The site on the RRM domain of human heterogeneous nuclear ribonucleoprotein L-like posed a mixed chemical problem. A binder had to cover aliphatic helix residues and two loop tyrosines while also accommodating an aspartate and the polar backbone around it. The binder was an antibody Fv. Nothing reported here was measured, as all structures and effects were predicted.

Target sequence: NKVLLLSIQNPLYPITVDVLYTVCNPVGKVQRIVIFKRNGIQAMVEFESVLCAQKAKAALNGADIYAGCCTLKIEYARP

Starting design: VH: EVQLVQSGAEVKKPGSSVKVSCKASGGTFHNPGISWVRQAPGQGLEWMGGILLLIGIRNYAQKFQGRVTITADESTSTAYMELSSLRSEDTAVYYCARRHLGKTSGWIWGQGTLVTVSS VL: NFMLTQPHSVSESPGKTVTISCTRSSGSIGSSKVYWYQQRPGSAPTTVIYRNTKRSSGVPDRFSGSIDSSSNSASLTISGLKTEDEADYYCQSYGDSGTPMVFGGGTKLTVL

The predicted pose of the binder on its target:
């Protein structure tokens, strides 16, 4: 699956599409990002390929977007 | 890999200001945060403040509130730290550091800039 | 904010193993991520361990990081000590309210 579901834990600072793009694109080329609220801030990030999504999940899962907050919990999106 | 290259050493008089630059080398800057850390001779590392570049939020250590200004220019991939009202106690090596989120998800440090404050 | 306490110095012979502790004064060591930096004399710090246990690129696997909840501490362990490992080592964790770096006092490692 080339779409990841990102859940943002402890979002002390604004999380925008530009922020997510800047975080994700260097580790896997991004096609689209949609941010929504469902039990907190979440985003669906579509990558160019399944390999891009795999690389991004491996690199970013558990990472803090900003030090001490805004932690990424990443899973594959449901079809 | 991206490296951080800082401006050269400076000698300053008390009461003046210093502005140290930190440029991302080997690529464009896209990391969401830069911190400034100093180290007085023979002493440990001390966080001064930082900037969250994509959202423009600046945080400063209480000790430096009112004296430090941190800015960045994304077009040149350069961050700046300006410390005013310099005292002899401000003699230190000043480092910039940025955090990666990918496979090298650690802090990458600049080479340091020695600032000497003396009469 | 909290304090991170490290021993001032440690020493050990080449080929042996050393452990440098980093004890958090209040709040849980596990509530944020711990980083370890190596600083040789006259040089900038470099990251050796990030996010508690992960080695930075190029760092030998004889360096390892760990967390001990019962002692509220983090540890840097260096096995197979080499003379090139002689340096100052700092632990660092995230602080409160936008403070991204709270540093331990540093540990001078001597390899005899």

The prefixes H: and L: mark the binder's heavy and light chains, and target residues carry no prefix. Numbering is sequential along each chain and follows no antibody scheme.

In the starting model, CDR-H2 supplied a hydrophobic patch: H:Leu52 and H:Ile55 lay against Tyr13 and Tyr66, H:Ile57 against Tyr13, and H:Leu54 against the helical Val19 and Thr22. CDR-H3 and the light chain met the loop from Ala63 to Gly68. Each variant was built on the best design so far and compared with it, and only edits from variants with a predicted gain were carried forward.

The first variant carried H:p.Arg99Tyr in CDR-H3, where arginine had hydrogen-bonded to the backbone of Asp64 and Ile65 and touched Tyr66. It scored above the start and was kept. Tyrosine retained the Asp64 backbone bond and lay along Asp64, Tyr66 and Ala67, while H:Trp107 reached Ala67 and L:Tyr94 bonded to Asp64. A rigid ring with a polar tip probably suited this loop better than a flexible, charged chain.

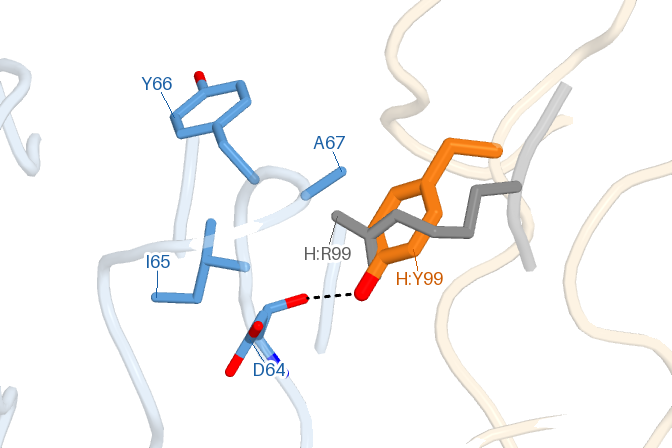
H:p.Arg99Tyr beside Asp64, Ile65, Tyr66 and Ala67, with the old side chain gray, the new one orange and target residues blue. These views use one predicted model apiece and draw its polar contacts as dashes; some don't hold up in repeat predictions, and the text doesn't count them.

The next variant combined H:p.Thr28Ala, H:p.Ile55Gln and H:p.Tyr99Phe. The threonine had touched Pro26, the isoleucine Tyr13 and Tyr66, and the tyrosine Asp64, Tyr66 and Ala67. A predicted loss followed. Alanine gave up Pro26, glutamine added hydrogen bonds to Tyr66 and the Pro14 backbone, and phenylalanine covered the loop without bonding to it. The missing hydroxyl was a plausible cause, but it was not tested alone.

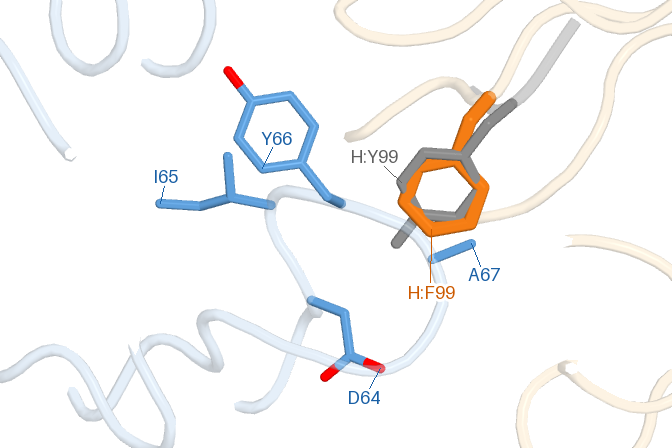
H:p.Tyr99Phe beside Asp64, Ile65, Tyr66 and Ala67.

H:p.Leu54Tyr, H:p.Lys103Arg and L:p.Tyr94Arg replaced a leucine on Val19 and Thr22, a lysine on Ala59, and a CDR-L3 tyrosine on Asp64, Ala67 and Gly68. The variant scored about level with the best design so far. H:Tyr54 extended to Val23 and Tyr66, H:Arg103 only grazed the target, and L:Arg94 met Leu12 and bonded to the Gly68 backbone. Other CDR-H2 contacts with Tyr13 and Tyr66 disappeared, so opposing effects may have cancelled.

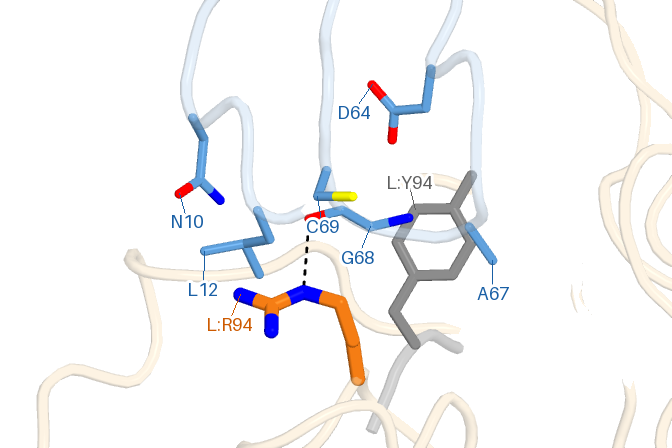
L:p.Tyr94Arg with Leu12, Asp64, Ala67 and Gly68.

L:p.Gly95Pro changed a CDR-L3 glycine that had no lasting target contact. It gave a predicted gain and was retained. Proline made no steady contact either, although L:Arg51 gained a bond to the Asn61 backbone and L:Tyr94 lost its bond to Asp64. Because proline restricts the backbone, it may have steadied the loop next to L:Tyr94.

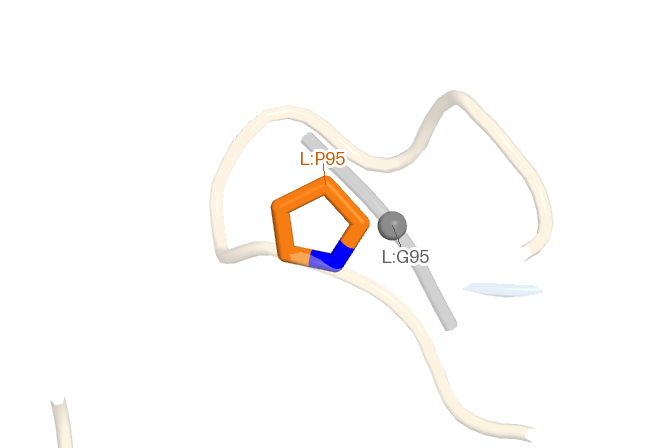
L:p.Gly95Pro, with no target residue near enough to draw.

In CDR-H1, H:p.Asn31Ser replaced an asparagine without a stable target partner. The prediction was essentially unchanged. Serine also found no partner, which suggested that either small polar residue served here.

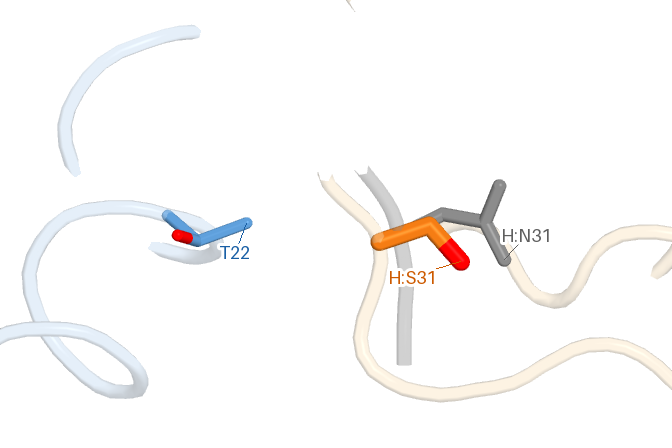
H:p.Asn31Ser near Thr22.

H:p.Pro32Met, L:p.Lys33Val and L:p.Tyr94Trp were made together. The proline had grazed Ile65 and Tyr66, the lysine had bonded to the Gly62 backbone and formed a salt bridge with Asp64, and the tyrosine had rested on Ala67 and Gly68. The predicted loss was large. Methionine made no steady contact, valine lost both polar interactions, and tryptophan kept the tyrosine's partners. The binder shifted, with L:Arg51 taking over the salt bridge. Added bulk or lost polar anchoring could have caused the move.

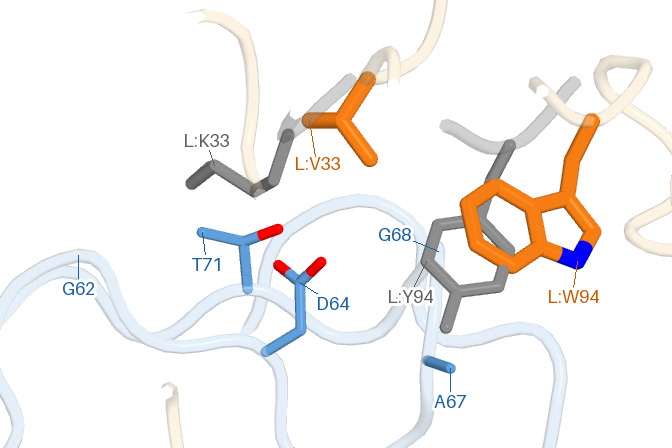
L:p.Tyr94Trp and L:p.Lys33Val with Gly62, Asp64, Ala67 and Gly68.

Another variant joined H:p.His30Phe, H:p.Pro32Ser and H:p.Ser105Asp. The histidine had brushed Thr22 and the proline Ile65 and Tyr66, while the serine had no steady contact. Neither a clear gain nor a clear loss was predicted. None of the new side chains engaged the target, consistent with tolerant positions at the rim.

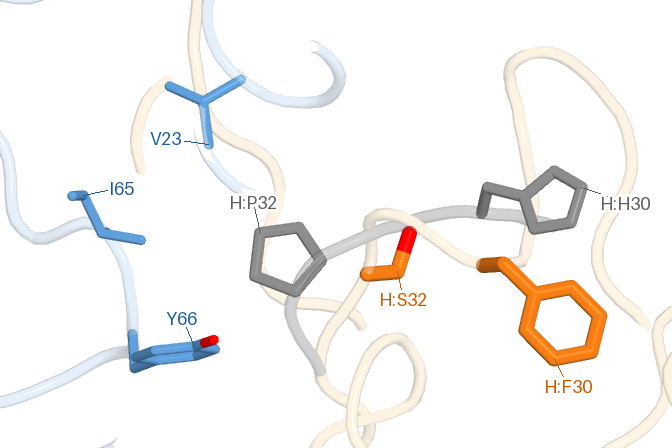
H:p.Pro32Ser and H:p.His30Phe with Val23, Ile65 and Tyr66.

H:p.Trp107Arg exchanged the CDR-H3 tryptophan that had rested against Ala67. This variant scored below the best design so far. Arginine scarcely reached Ala67, and a charged chain was probably a poorer cover for that methyl group than the broad indole ring.

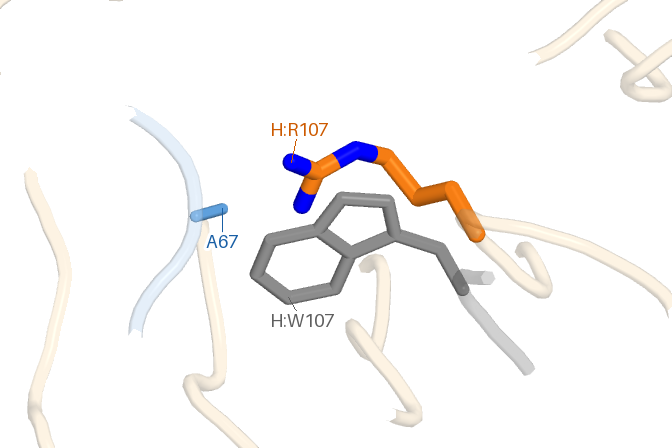
H:p.Trp107Arg beside Ala67.

H:p.Tyr99Arg restored the starting residue where tyrosine had bonded to the Asp64 backbone and lain against Asp64 and Ala67. The result was a large predicted loss. Arginine bonded to the backbone of both Asp64 and Ile65 but packed only against Ala67. The extra hydrogen bonding apparently did not repay the cost of confining a flexible, charged side chain.

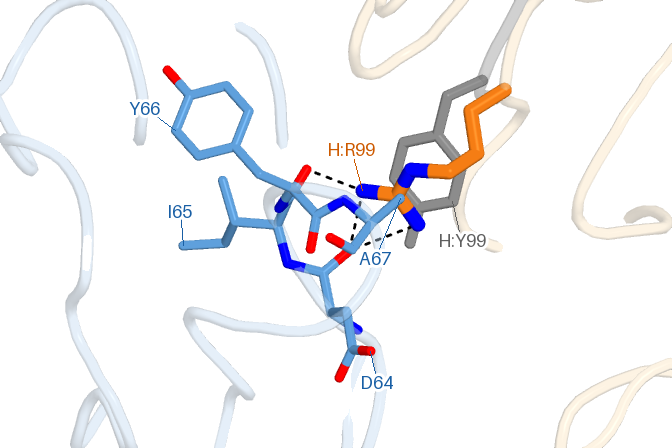
H:p.Tyr99Arg beside Asp64, Ile65, Tyr66 and Ala67.

H:p.His100Arg, L:p.Ser56Pro and L:p.Thr99Val altered three CDRs at positions whose only contact had been the threonine's faint one with Tyr13. The variant scored about the same as its parent. The new residues made no steady contacts, which probably explained the tolerance, although the L:Asp96 backbone gained a hydrogen bond to Asn10.

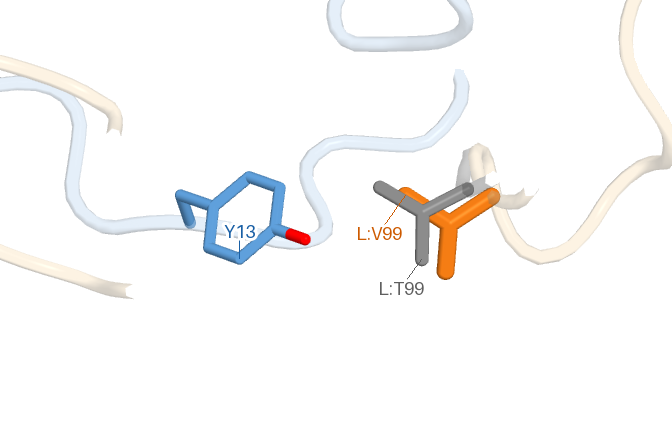
L:p.Thr99Val near Tyr13.

L:p.Tyr94Lys changed only the tyrosine lying on Ala67 and Gly68. It scored far below the best design so far. Lysine kept just Gly68, while L:Lys33 lost its bond to Gly62 and L:Arg51 let go of Asn61 and Ala63. The tyrosine may therefore have helped seat the light chain. Charge alone seemed an incomplete explanation, since arginine here had been tolerated alongside other edits, perhaps through its bond to Gly68.

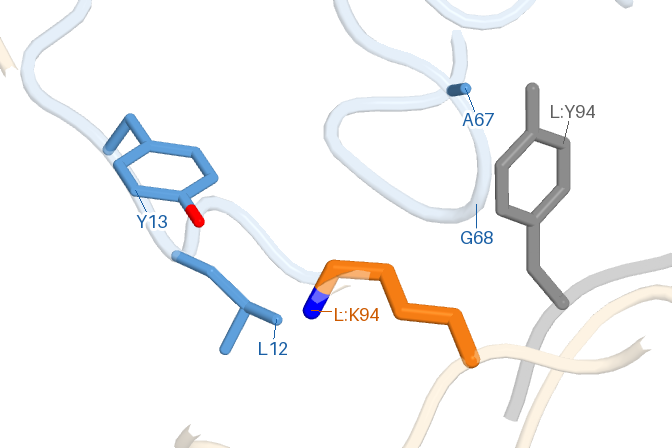
L:p.Tyr94Lys with Leu12, Tyr13, Ala67 and Gly68.

H:p.His30Ser shortened the histidine that had brushed Thr22. No appreciable change was predicted. Serine touched Thr22 just as lightly, implying that the imidazole had contributed little.

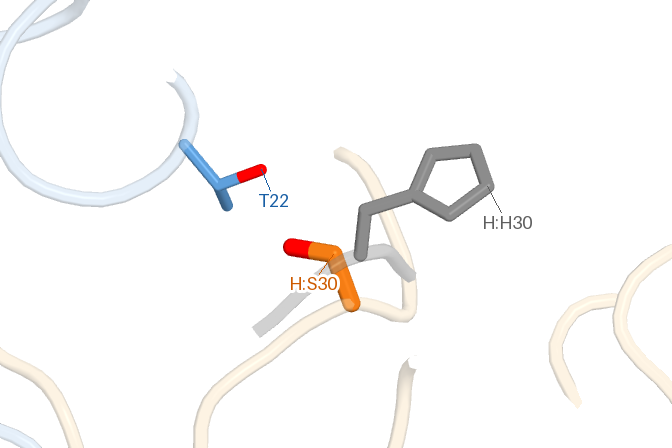
H:p.His30Ser near Thr22.

H:p.Pro32Ser, H:p.Ser105Asp and L:p.Thr99Val then recurred in a new combination. The proline had grazed Ile65 and Tyr66 and the threonine Tyr13, and the serine had lacked a partner. Together they produced a predicted gain, and all were kept. None of the new residues held a target contact. Elsewhere, H:Leu101 reached Tyr66 and the L:Asp96 backbone bonded to Asn10, but the L:Lys33 salt bridge lapsed, as did packing of H:Leu54 against Thr22 and H:Tyr99 against Asp64. These contacts did not explain the gain.

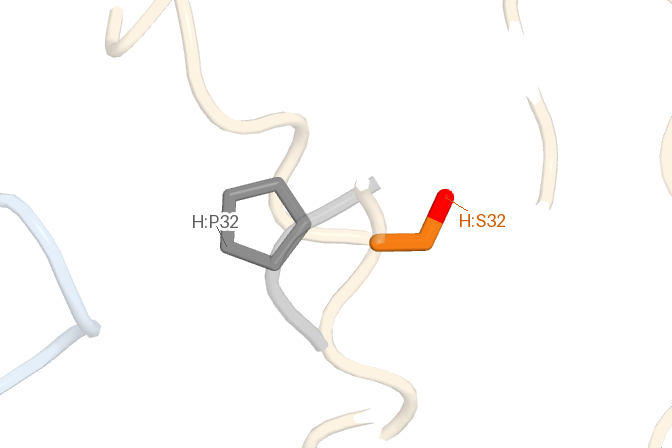
H:p.Pro32Ser, with the old binder laid onto the new pose and no target residue near enough to draw.

In CDR-L1, L:p.Lys33Ser removed a lysine that still bonded to the Gly62 backbone. The variant scored on a par with the best design so far. Serine only skimmed Gly62 and Asp64, but L:Arg51 settled against Gly62 and H:Tyr99 against Asp64, possibly compensating.

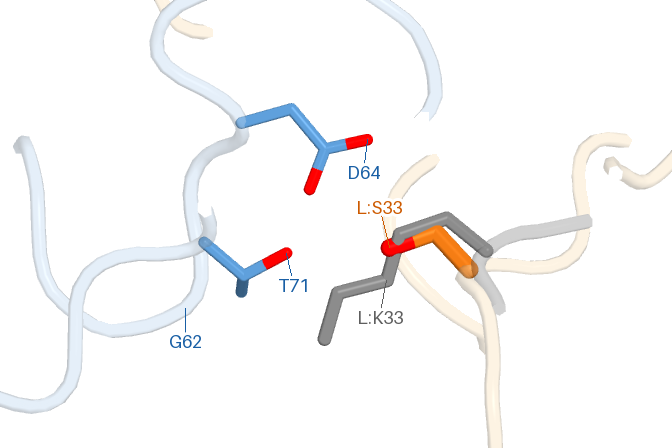
L:p.Lys33Ser with Gly62, Asp64 and Thr71.

L:p.Tyr94Ile put an aliphatic residue in place of the ring on Ala67 and Gly68. A large loss was predicted. Isoleucine touched the same residues and the L:Lys33 salt bridge returned, so the contacts offered no explanation. Tyrosine's flat shape or its hydroxyl may have mattered in a way that hydrophobicity could not replace.

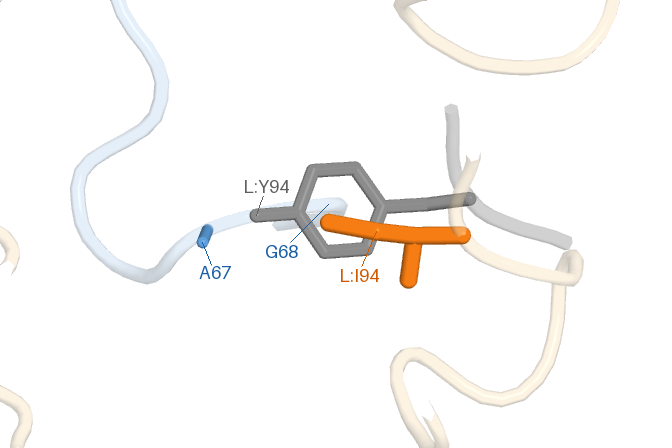
L:p.Tyr94Ile beside Ala67 and Gly68.

H:p.Phe29Tyr, H:p.His30Phe and H:p.Thr104Asp changed two CDR-H1 residues then without steady contacts and a CDR-H3 threonine on Ala63. The variant scored above the best design so far and replaced it. H:Tyr29 stayed out of contact, H:Phe30 met Thr22, and H:Asp104 lay against Ala63 and Asp64 and bonded to the Asp64 backbone. H:Gly102 also formed backbone-to-backbone hydrogen bonds with Asp64 and Ile65. This pairing may have outweighed repulsion between the neighbouring aspartates, although no single edit could be credited.

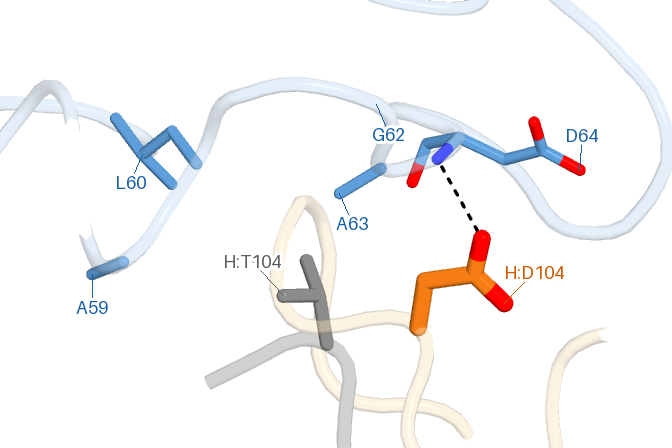
H:p.Thr104Asp with Ala59, Leu60, Gly62, Ala63 and Asp64.

L:p.Gly98Arg added a side chain where a CDR-L3 glycine had skimmed Leu12, Ala67 and Gly68. The prediction hardly moved. Arginine bonded to the Leu12 backbone, lay against Tyr13 and bonded to it through its own backbone, while L:Asp96 lost its bond to Asn10. That loss and the cost of ordering a long side chain may have offset the new contacts.

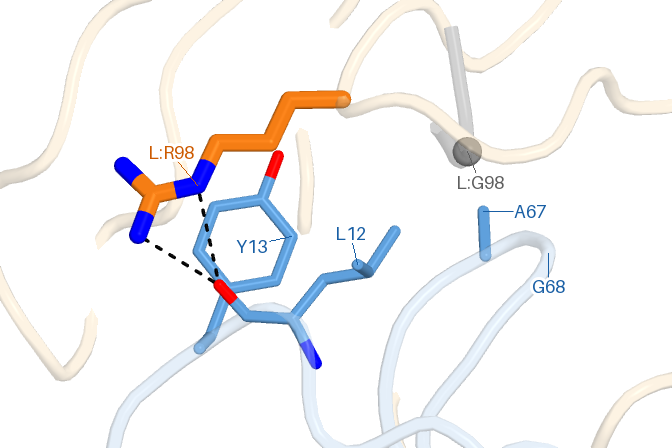
L:p.Gly98Arg with Leu12, Tyr13, Ala67 and Gly68.

The best design overall carried H:p.Phe29Tyr, H:p.His30Phe, H:p.Pro32Ser, H:p.Arg99Tyr, H:p.Thr104Asp, H:p.Ser105Asp, L:p.Gly95Pro and L:p.Thr99Val. It scored far above the start, and its interface was predicted with confidence.

Final design: VH: EVQLVQSGAEVKKPGSSVKVSCKASGGTYFNSGISWVRQAPGQGLEWMGGILLLIGIRNYAQKFQGRVTITADESTSTAYMELSSLRSEDTAVYYCARYHLGKDDGWIWGQGTLVTVSS VL: NFMLTQPHSVSESPGKTVTISCTRSSGSIGSSKVYWYQQRPGSAPTTVIYRNTKRSSGVPDRFSGSIDSSSNSASLTISGLKTEDEADYYCQSYPDSGVPMVFGGGTKLTVL

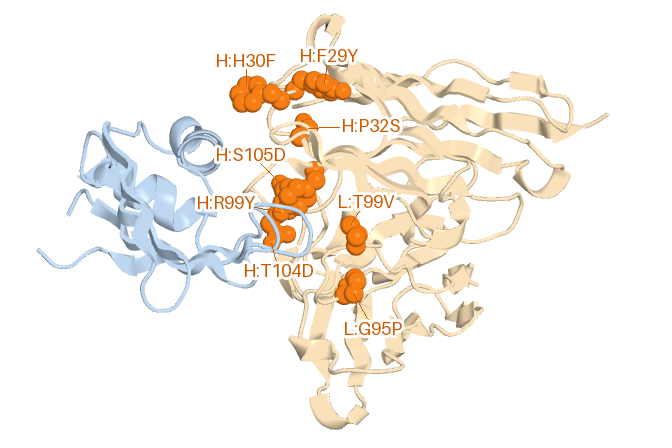
The whole final complex, with the target pale blue, the binder pale orange and side chains that differ from the start as orange spheres.

Against this target, the predictions favored aromatic side chains around the loop from Asp64 to Gly68. Single edits supported H:Tyr99, which combined packing with a backbone hydrogen bond, H:Trp107 on Ala67, and L:Tyr94 on Ala67 and Gly68, with proline next to it at L:95. The best design also kept the aliphatic CDR-H2 patch over Tyr13, Tyr66, Val19 and Thr22, placed H:Phe30 on Thr22, and bonded to the loop backbone through H:Gly102 and H:Asp104, although these features were never isolated.

The predictions disfavored arginine at H:99 or H:107 and lysine or isoleucine at L:94. Phenylalanine at H:99 and tryptophan at L:94 were suspect only as parts of combined variants, whereas H:30, H:31 and L:33 each tolerated serine. Extra hydrogen bonds or a salt bridge to Asp64 did not reliably bring a predicted gain, and preserving the aromatic fit around the loop appeared to matter more.